Interviewer: The target is a DUF6036 domain-containing protein from Halobacteroidaceae.

Target sequence: MFGINDRCAGIIMLHPDYENRLEKINIDYNFKFLNVFVLGDYDLIITKIGRGTPKDFEDITQSGVLNSIDKIKLDKLMQEAISFQVGQERIQGYWQTFKDRYF

Starting minibinder sequence: SPFVVEEELFASDDPKIIFADISIRRGEGYTVNTLVKLQKDEPLPNAVEIAQEATDIVAAARVRRLEAEEARNQ

Folding the sequences together gives this model.
């Protein structure tokens, strides 16, 4: 539970170039004040590994998102994202565990 | 139920950007939580209007999931 503050922004792992992969939500609804964008598939995986719970791993493996990415590119983007984080060793552990189990 | 997904709003360092954790449908029958970026247009509305529209976005996403599920079951 993040709440609305700087602590929540610091907990979410995002690749610094995530904005280049944003996708528009396909909702037929007329929004007045907000533009709405969904993370691309690489960045969805990156946020899940950053938190690294069993449910996060399940979301990656059961959603089909791995079918839409290149694993070599994913690993590169993941390593880059991890390199900016406090707690890099813990998150690298999550990523290595995920790769060992599902790659 | 442990499968109920909660939507959350998160502030960012940029005052024009809010992240929301919403449930979206991916593949057949799987719902995944993902982050959406909500970016404010100019002029900046007050916090009440932003909160209401963010709530409406989450509600619209939930309705769309239900409609897609009904279509698949036909």
């Amino acid at each position: 539970m993040f709440g609305i503050n700087d602590r929540c922004a610091g907990i979410i792992m995002l690749h610094p170039d995530y904005e280049n992969r944003l996708e528009k939500i396909n909702i037929d609804y007329n929004f007045k004040f907000l533009n709405v964008f969904v993370l691309g598939d690489y960045d969805l995986i990156i946020t899940k590994i950053g938190r690294g719970t069993p449910k996060d791993f399940e979301d990656i493996t059961q959603s089909g998102v791995l079918n839409s990415i290149d694993k070599i590119k994913l690993d590169k983007l993941m390593q880059e994202a991890i390199s900016f984080q406090v707690g890099q060793e813990r998150i690298q552990g999550y990523w290595q565990t995920f790769k060992d189990r599902y790659f | 139920s442990p499968f109920v997904v909660e939507e959350e709003l998160f502030a960012s360092d940029d005052p024009k950007i809010i992240f929301a954790d919403i449930s979206i449908r991916r593949g057949e029958g799987y719902t995944v939580n993902t982050l959406v970026k909500l970016q404010k247009d100019e002029p900046l509305p007050n916090a009440v209007e932003i909160a209401q529209e963010a709530t409406d976005i989450v509600a619209a996403a939930r309705v769309r999931r239900l409609e897609a599920e009904e279509a698949r079951n036909q």

All structures and binding effects here are computed predictions, not measurements.

What happens with the binder mutations Asp41Gly, in a loop, and Ile50Val, in the helix?

Designer: Predicted binding is improved, and this variant becomes the parent sequence. Gly41 keeps the backbone hydrogen bond to target Phe33 but gives up the bond to target Asn35. Ile50 rests against target Phe33 and Leu34, whereas valine only grazes the latter. The binder shifts, bringing its Ile57 against target Tyr29. Neither mutation can be credited alone.

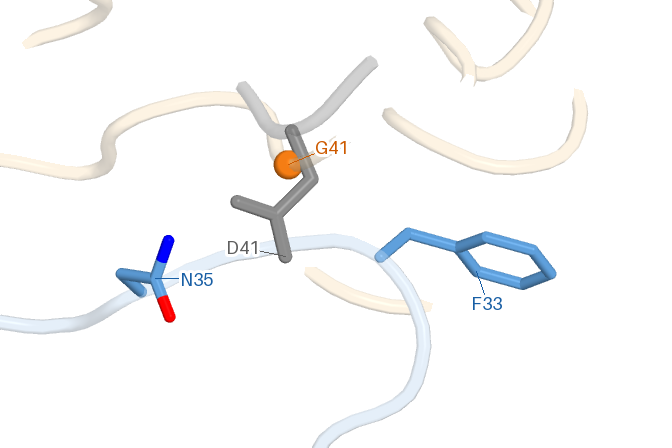
Asp41Gly with target Phe33 and Asn35, showing the old side chain in gray, the new in orange and target residues in blue. These views use one predicted model apiece and draw its polar contacts as dashes; only those that persist from model to model count as bonds in the text.

Interviewer: What about Leu44Lys, in the same binder loop?

Designer: It is expected to be a weaker binder, so leucine stays. The pose moves, but neither residue has a steady target contact, leaving the loss unexplained.

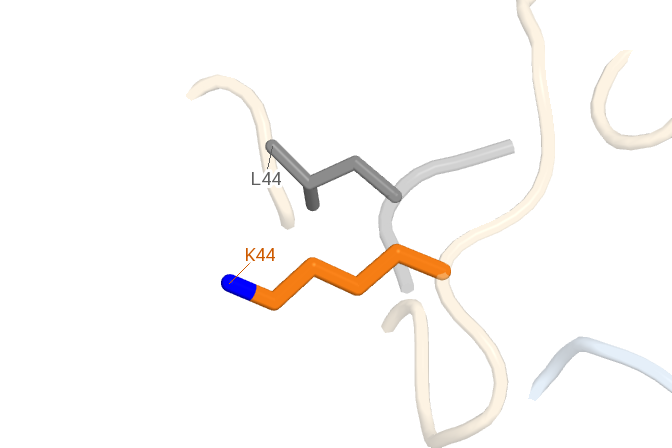
Leu44Lys, with no target residue close enough to draw.

Interviewer: And Glu8Ile, in the binder's first strand?

Designer: That is a large predicted loss, and Glu8 is kept. The glutamate only brushes target Gly3, yet with isoleucine the binder cannot be placed reliably. So faint a contact does not account for the result.

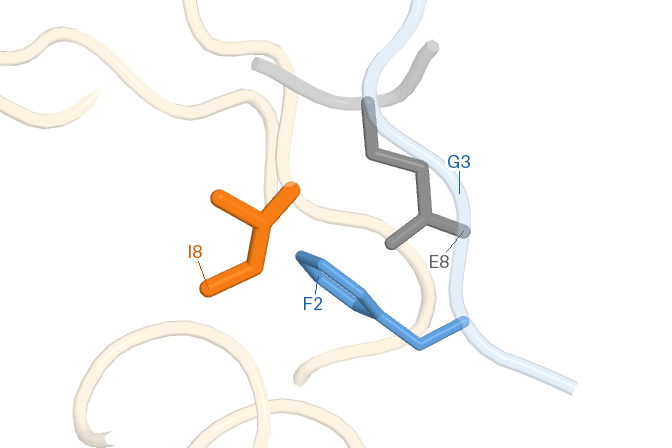
Glu8Ile beside target Phe2 and Gly3.

Interviewer: How does Tyr30Met, in the third strand, fare together with the reversal Gly41Asp?

Designer: Predicted binding is sharply reduced, and both are dropped. In the parent sequence, Tyr30 hydrogen-bonds to target Lys55 and Asp59 and also touches target Glu58, Gln62 and Ser63, while Gly41 bonds to the backbone of target Phe33. The variant has no dependable pose. Methionine lacks tyrosine's hydroxyl, but either mutation could be responsible.

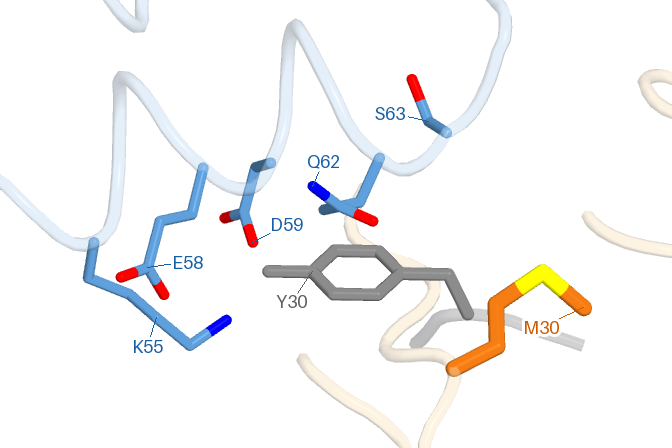
Tyr30Met with target Lys55, Glu58, Asp59, Gln62 and Ser63.

Interviewer: What does Glu53Gln do in the binder's helix?

Designer: It gives a large predicted gain and joins the parent sequence. Glu53 hydrogen-bonds to the backbone of target Lys32, Phe33 and Leu34, whereas the neutral glutamine simply lies against target Phe31. The binder repositions, losing the salt bridge from its Arg26 to target Asp41 and the hydrogen bond from its Tyr30 to target Asp59. In exchange, its Glu6 and Glu8 form salt bridges with target Lys55 and Arg51, respectively. The benefit probably comes from this wider rearrangement.

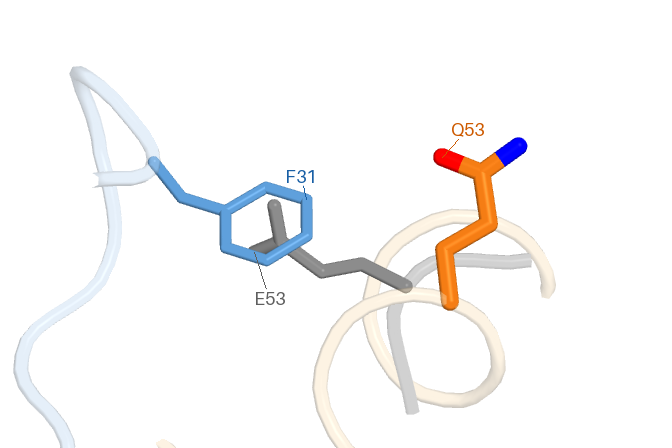
Glu53Gln near target Phe31, with the old binder laid onto the new pose.

Interviewer: What comes of Lys40Phe, in the third strand?

Designer: Predicted binding is reduced, so the parent sequence stands. Lys40 touches target Met1 and Phe2, while phenylalanine meets target Leu34 in a shifted pose. Binder Arg26 and Tyr30 recover their earlier bonds, but the Glu6 and Glu8 salt bridges disappear, which seems a poor trade.

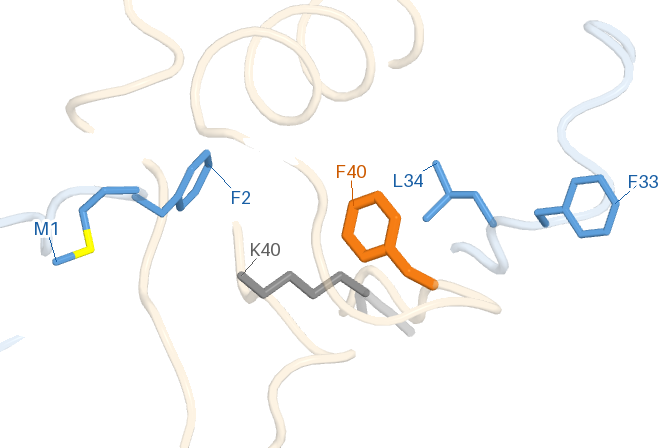
Lys40Phe with target Met1, Phe2, Phe33 and Leu34.

Interviewer: And Pro15Arg, in the loop after the first strand?

Designer: This is expected to be a much weaker binder, and proline stays. Pro15 sits against target Met1 and shares a backbone hydrogen bond with target Phe2. Arginine finds no lasting partner, and the binder's first strand loses its contacts with target Ala9. Proline's rigidity may help hold that region in place.

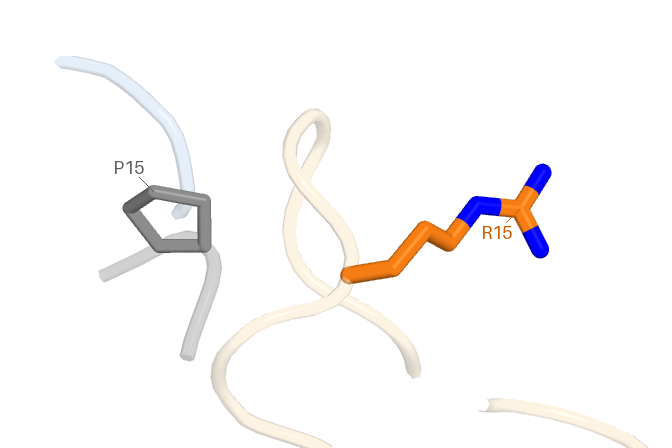
Pro15Arg, with the old binder laid onto the new pose and no target residue near enough to draw.

Interviewer: Suppose Ala11Pro, in that loop, comes with Tyr30Leu and Asn33Asp in the third strand?

Designer: The predicted loss is large, and none is carried forward. Ala11 makes backbone hydrogen bonds with target Gly10 and Ile12, Tyr30 skims target Gln62, and Asn33 hydrogen-bonds to target Asp59. No convincing complex emerges for the variant. Proline lacks a backbone amide hydrogen, and aspartate would put one acid near another, so both are plausible causes.

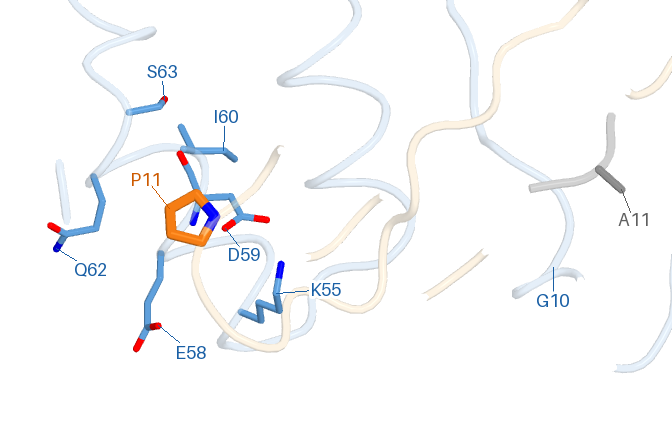
Ala11Pro, with the variant laid onto the earlier pose and target residues including Gly10, Asp59 and Gln62.

Interviewer: What if Asn33Asp is paired with the loop mutation Gly41Val?

Designer: Predicted binding is greatly reduced, so neither is kept. Asp33 makes backbone hydrogen bonds with target Lys48 and Asp59, but its charge sits close to the latter and probably repels it. Val41 retains the backbone bond to target Phe33 and leans on that residue and target Leu34. The pose shifts, and the binder's Glu6 and Glu8 salt bridges break.

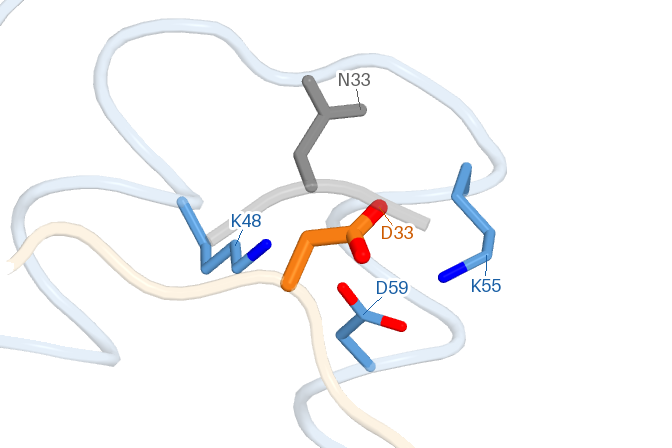
Asn33Asp with target Lys48, Lys55 and Asp59, the old binder laid onto the new pose.

Interviewer: How about Gln39Tyr, in the third strand?

Designer: It brings a large predicted loss, and glutamine remains. Gln39 pairs with target Asn35 backbone to backbone, while the variant's placement is uncertain. Tyrosine could in principle make the same bond, so that contact offers no explanation.

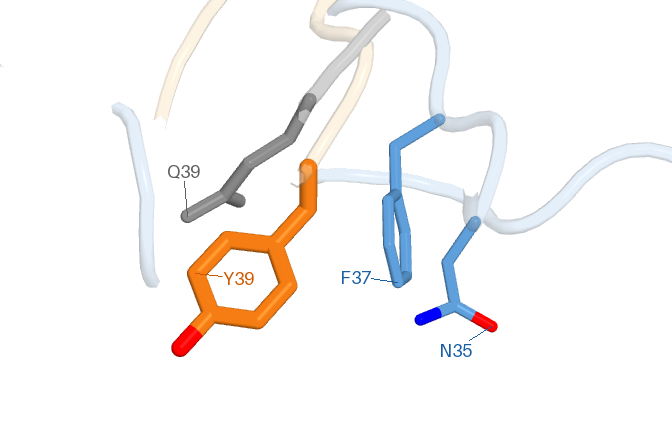
Gln39Tyr beside target Asn35 and Phe37.

Interviewer: What follows from Ser12Asp in a loop, plus Ala51Met and Gln53Leu in the helix?

Designer: The variant is expected to be a far weaker binder and is set aside. In the parent sequence, Ser12 grazes target Ile11, Ala51 meets target Phe2, and Gln53 meets target Phe31. With no trustworthy pose afterward, the effects of added charge, added bulk and lost polarity cannot be separated.

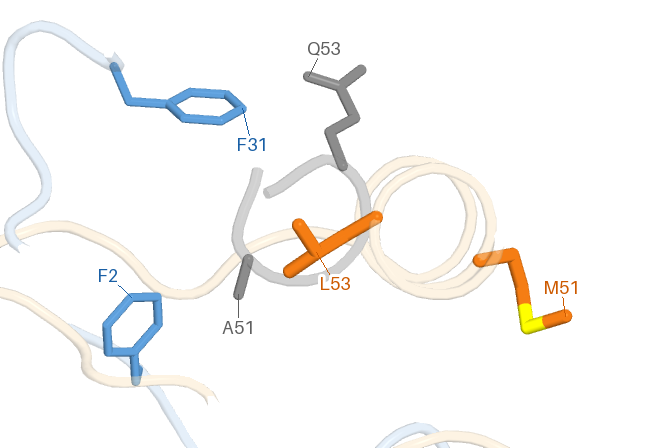
Ala51Met and Gln53Leu with target Phe2 and Phe31, the variant laid onto the earlier pose.

Interviewer: And the third-strand mutation Tyr30Leu by itself?

Designer: Predicted binding is improved, and Leu30 enters the parent sequence. Tyrosine by now hardly reaches target Gln62, whereas leucine settles against target Asp59, Gln62 and Ser63, suggesting that the smaller side chain fits better. Binder Arg25 gains a salt bridge to target Asp59 as binder Asn33 loses its hydrogen bond there. This also points toward Ala11Pro or Asn33Asp as the trouble in the earlier triple variant.

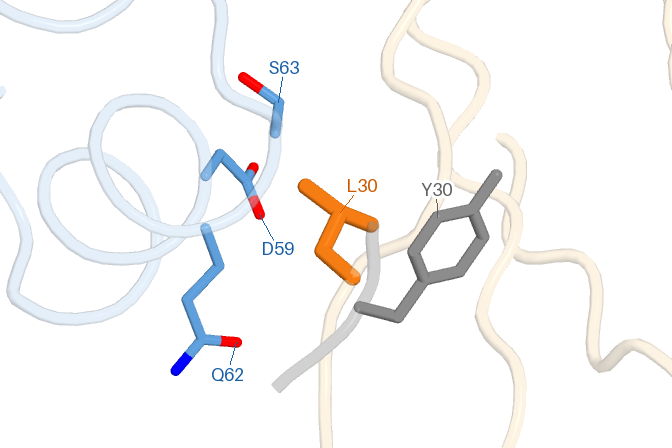
Tyr30Leu with target Asp59, Gln62 and Ser63.

Interviewer: What do Glu6Arg and Asp21Leu do, in the first and second strands?

Designer: Together they cause a large predicted loss and are discarded. Glu6 lightly touches target Lys55, and Asp21 forms a salt bridge with target Lys48 despite lying near target Asp59. The variant has no well-defined pose. Removing two acids and adding a positive charge probably suits those lysines poorly.

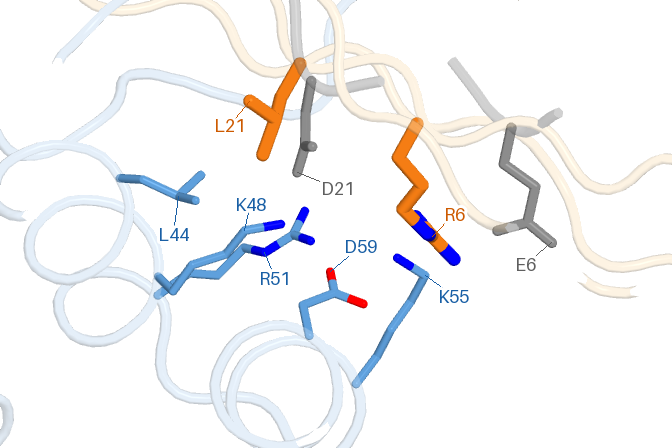
Asp21Leu and Glu6Arg with target Leu44, Lys48, Arg51, Lys55 and Asp59, the variant laid onto the earlier pose.

Interviewer: What about the loop mutation Gly41Val alone?

Designer: Predicted binding is greatly reduced, so glycine stays. Gly41 bonds to the backbone of target Phe33, and with valine the complex cannot be modelled confidently. Every variant replacing this glycine fares badly, perhaps because the loop favors a shape that glycine adopts most easily.

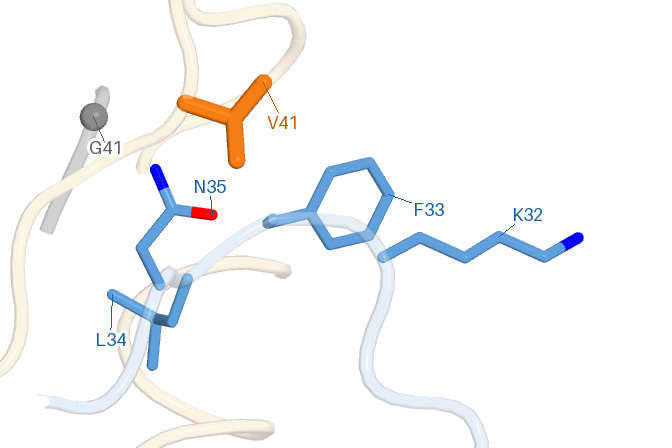
Gly41Val with target Lys32, Phe33, Leu34 and Asn35.

Interviewer: How does Ser23Arg in the second strand fare with Val32Leu and Lys40Leu in the third?

Designer: This variant is expected to be a stronger binder and becomes the parent sequence. Ser23 only brushes target Lys55. Arginine lies along it and takes over from binder Arg25 in the salt bridge to target Asp59, though near the positive charges of target Lys48 and Lys55. Binder position 32 has no steady contact either way.

Leu40 trades lysine's faint contacts with target Phe33 and Leu34 for a hydrophobic one with target Phe31. Binder Leu44 joins it there, while binder Val50 and Gln53 engage target Tyr29. Either region could supply the gain.

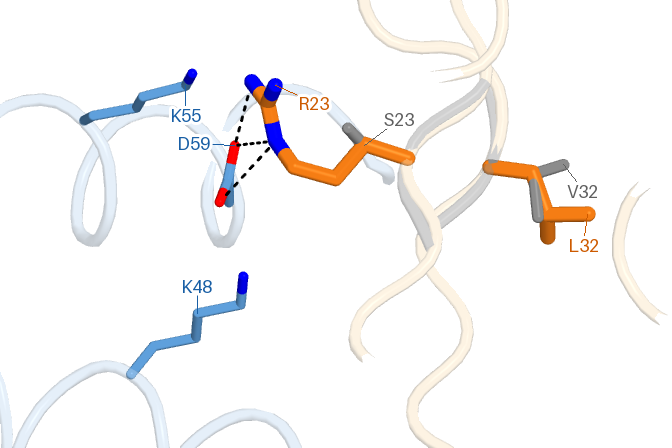
Ser23Arg and Val32Leu with target Lys48, Lys55 and Asp59.

Interviewer: And Phe19Lys in the second strand, Leu35Trp in the third and Glu49Asn in the helix?

Designer: A large predicted loss results, and none is retained. Phe19 nestles among target Ile12, Leu14, Tyr18 and Leu39. Leu35 bonds to the backbone of target Leu39 and touches target Leu44 and Thr47, while Glu49 has no stable partner. The variant cannot be placed reliably. Lysine in a hydrophobic patch or crowding by tryptophan could each explain that.

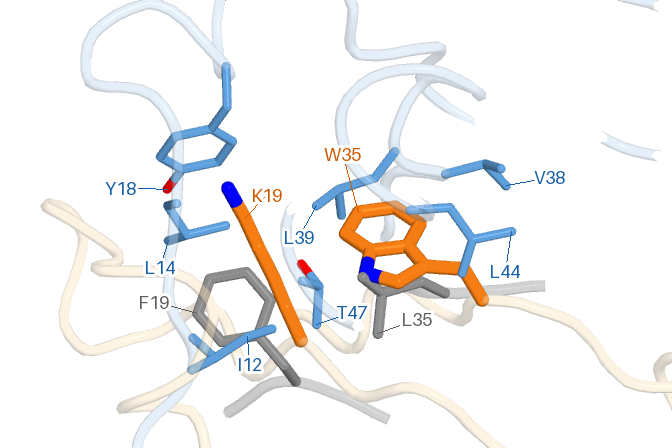
Leu35Trp and Phe19Lys with target residues including Ile12, Tyr18, Leu39 and Leu44, the variant laid onto the earlier pose.

Interviewer: What does the loop mutation Ala11Glu do?

Designer: Predicted binding is essentially unchanged, and alanine is kept. Its glancing contacts with target Ile4, Cys8 and Gly10 through Ile12 give way to a firmer one with target Cys8, apparently an even exchange.

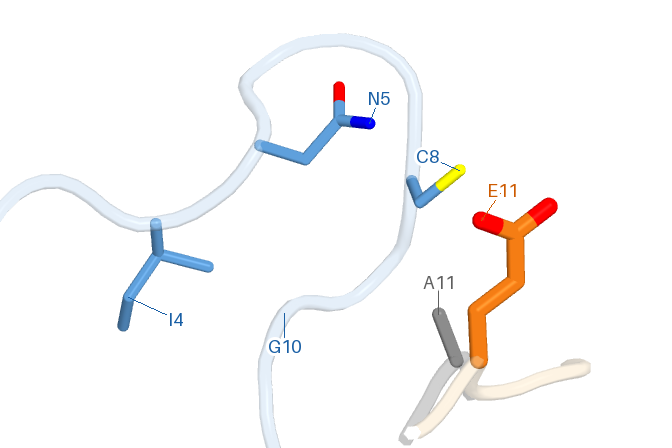
Ala11Glu with target Ile4, Asn5, Cys8 and Gly10.

Interviewer: What about Leu9Phe, Arg25Phe and Leu40Ala, one in each strand?

Designer: Predicted binding is sharply reduced, so the parent sequence stands. Phe9 touches target Ile4 and Cys8 but lacks leucine's backbone bond to target Ala9. Binder position 25 moves from grazing target Gln62 to grazing target Lys55 and Asp59. In the shifted pose, binder positions 40 and 44 both lose target Phe31. The lost backbone bond and hydrophobic contacts may both matter.

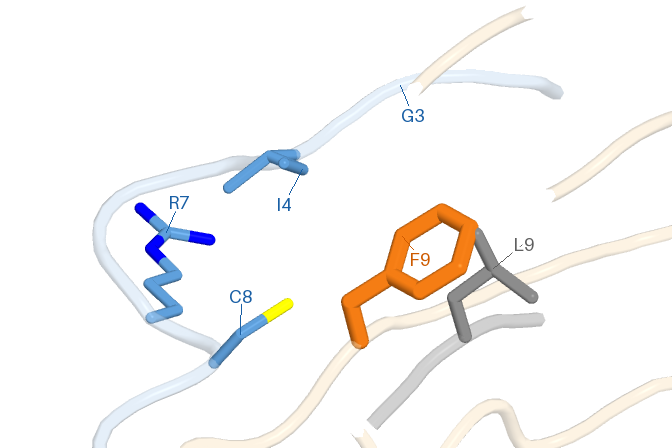
Leu9Phe with target Gly3, Ile4, Arg7 and Cys8.

Interviewer: And Val50Leu, in the helix?

Designer: There is no clear predicted gain or loss, and valine stays. Val50 touches target Tyr29 and Phe31, while leucine keeps only the latter. Binder Leu40 gains target Leu34, but binder Leu44 loses target Phe31 and binder Gln53 loses target Tyr29, so these contacts seem to allow some rearrangement.

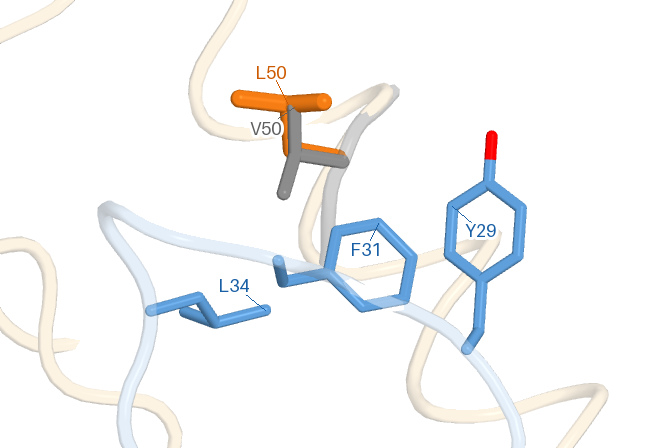
Val50Leu with target Tyr29, Phe31 and Leu34.

Interviewer: Which design comes out best overall?

Designer: The one carrying Ser23Arg, Tyr30Leu, Val32Leu, Lys40Leu, Asp41Gly, Ile50Val and Glu53Gln. It is expected to be a much stronger binder than the start, with a confidently predicted interface.

Its sequence is: SPFVVEEELFASDDPKIIFADIRIRRGEGLTLNTLVKLQLGEPLPNAVEVAQQATDIVAAARVRRLEAEEARNQ

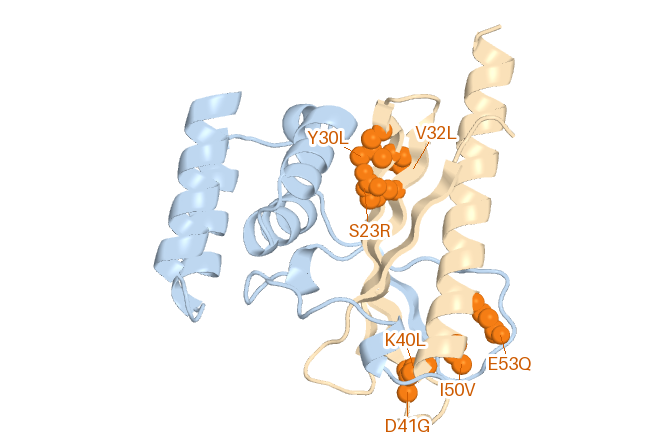
The final complex, with the target pale blue, the binder pale orange and side chains that differ from the start as orange spheres.

Interviewer: What does this target want from a binder?

Designer: The predictions favor backbone pairing from binder Leu35, Lys37, Gln39 and Gly41 to target Leu39, Phe37, Asn35 and Phe33, respectively, and from binder Leu9 to target Ala9. Around this they favor hydrophobic side chains: binder Phe19 and Leu35 by target Leu39, and binder Leu40, Leu44 and valine or leucine at 50 by target Phe31.

Charges are complementary in the favored model, with binder Glu6, Glu8 and Asp21 facing target Lys55, Arg51 and Lys48, and binder Arg23 facing target Asp59. The clearest single predicted gains come from neutral glutamine at binder position 53 and leucine at 30.

Single mutations argue against isoleucine at binder position 8, arginine at 15, tyrosine at 39, phenylalanine at 40, valine at 41 and lysine at 44. Less certainly, since the evidence comes from combinations, the predictions disfavor an acid at 33, proline at 11, losing the acids at 6 and 21, a charge at 19 and extra bulk at 35.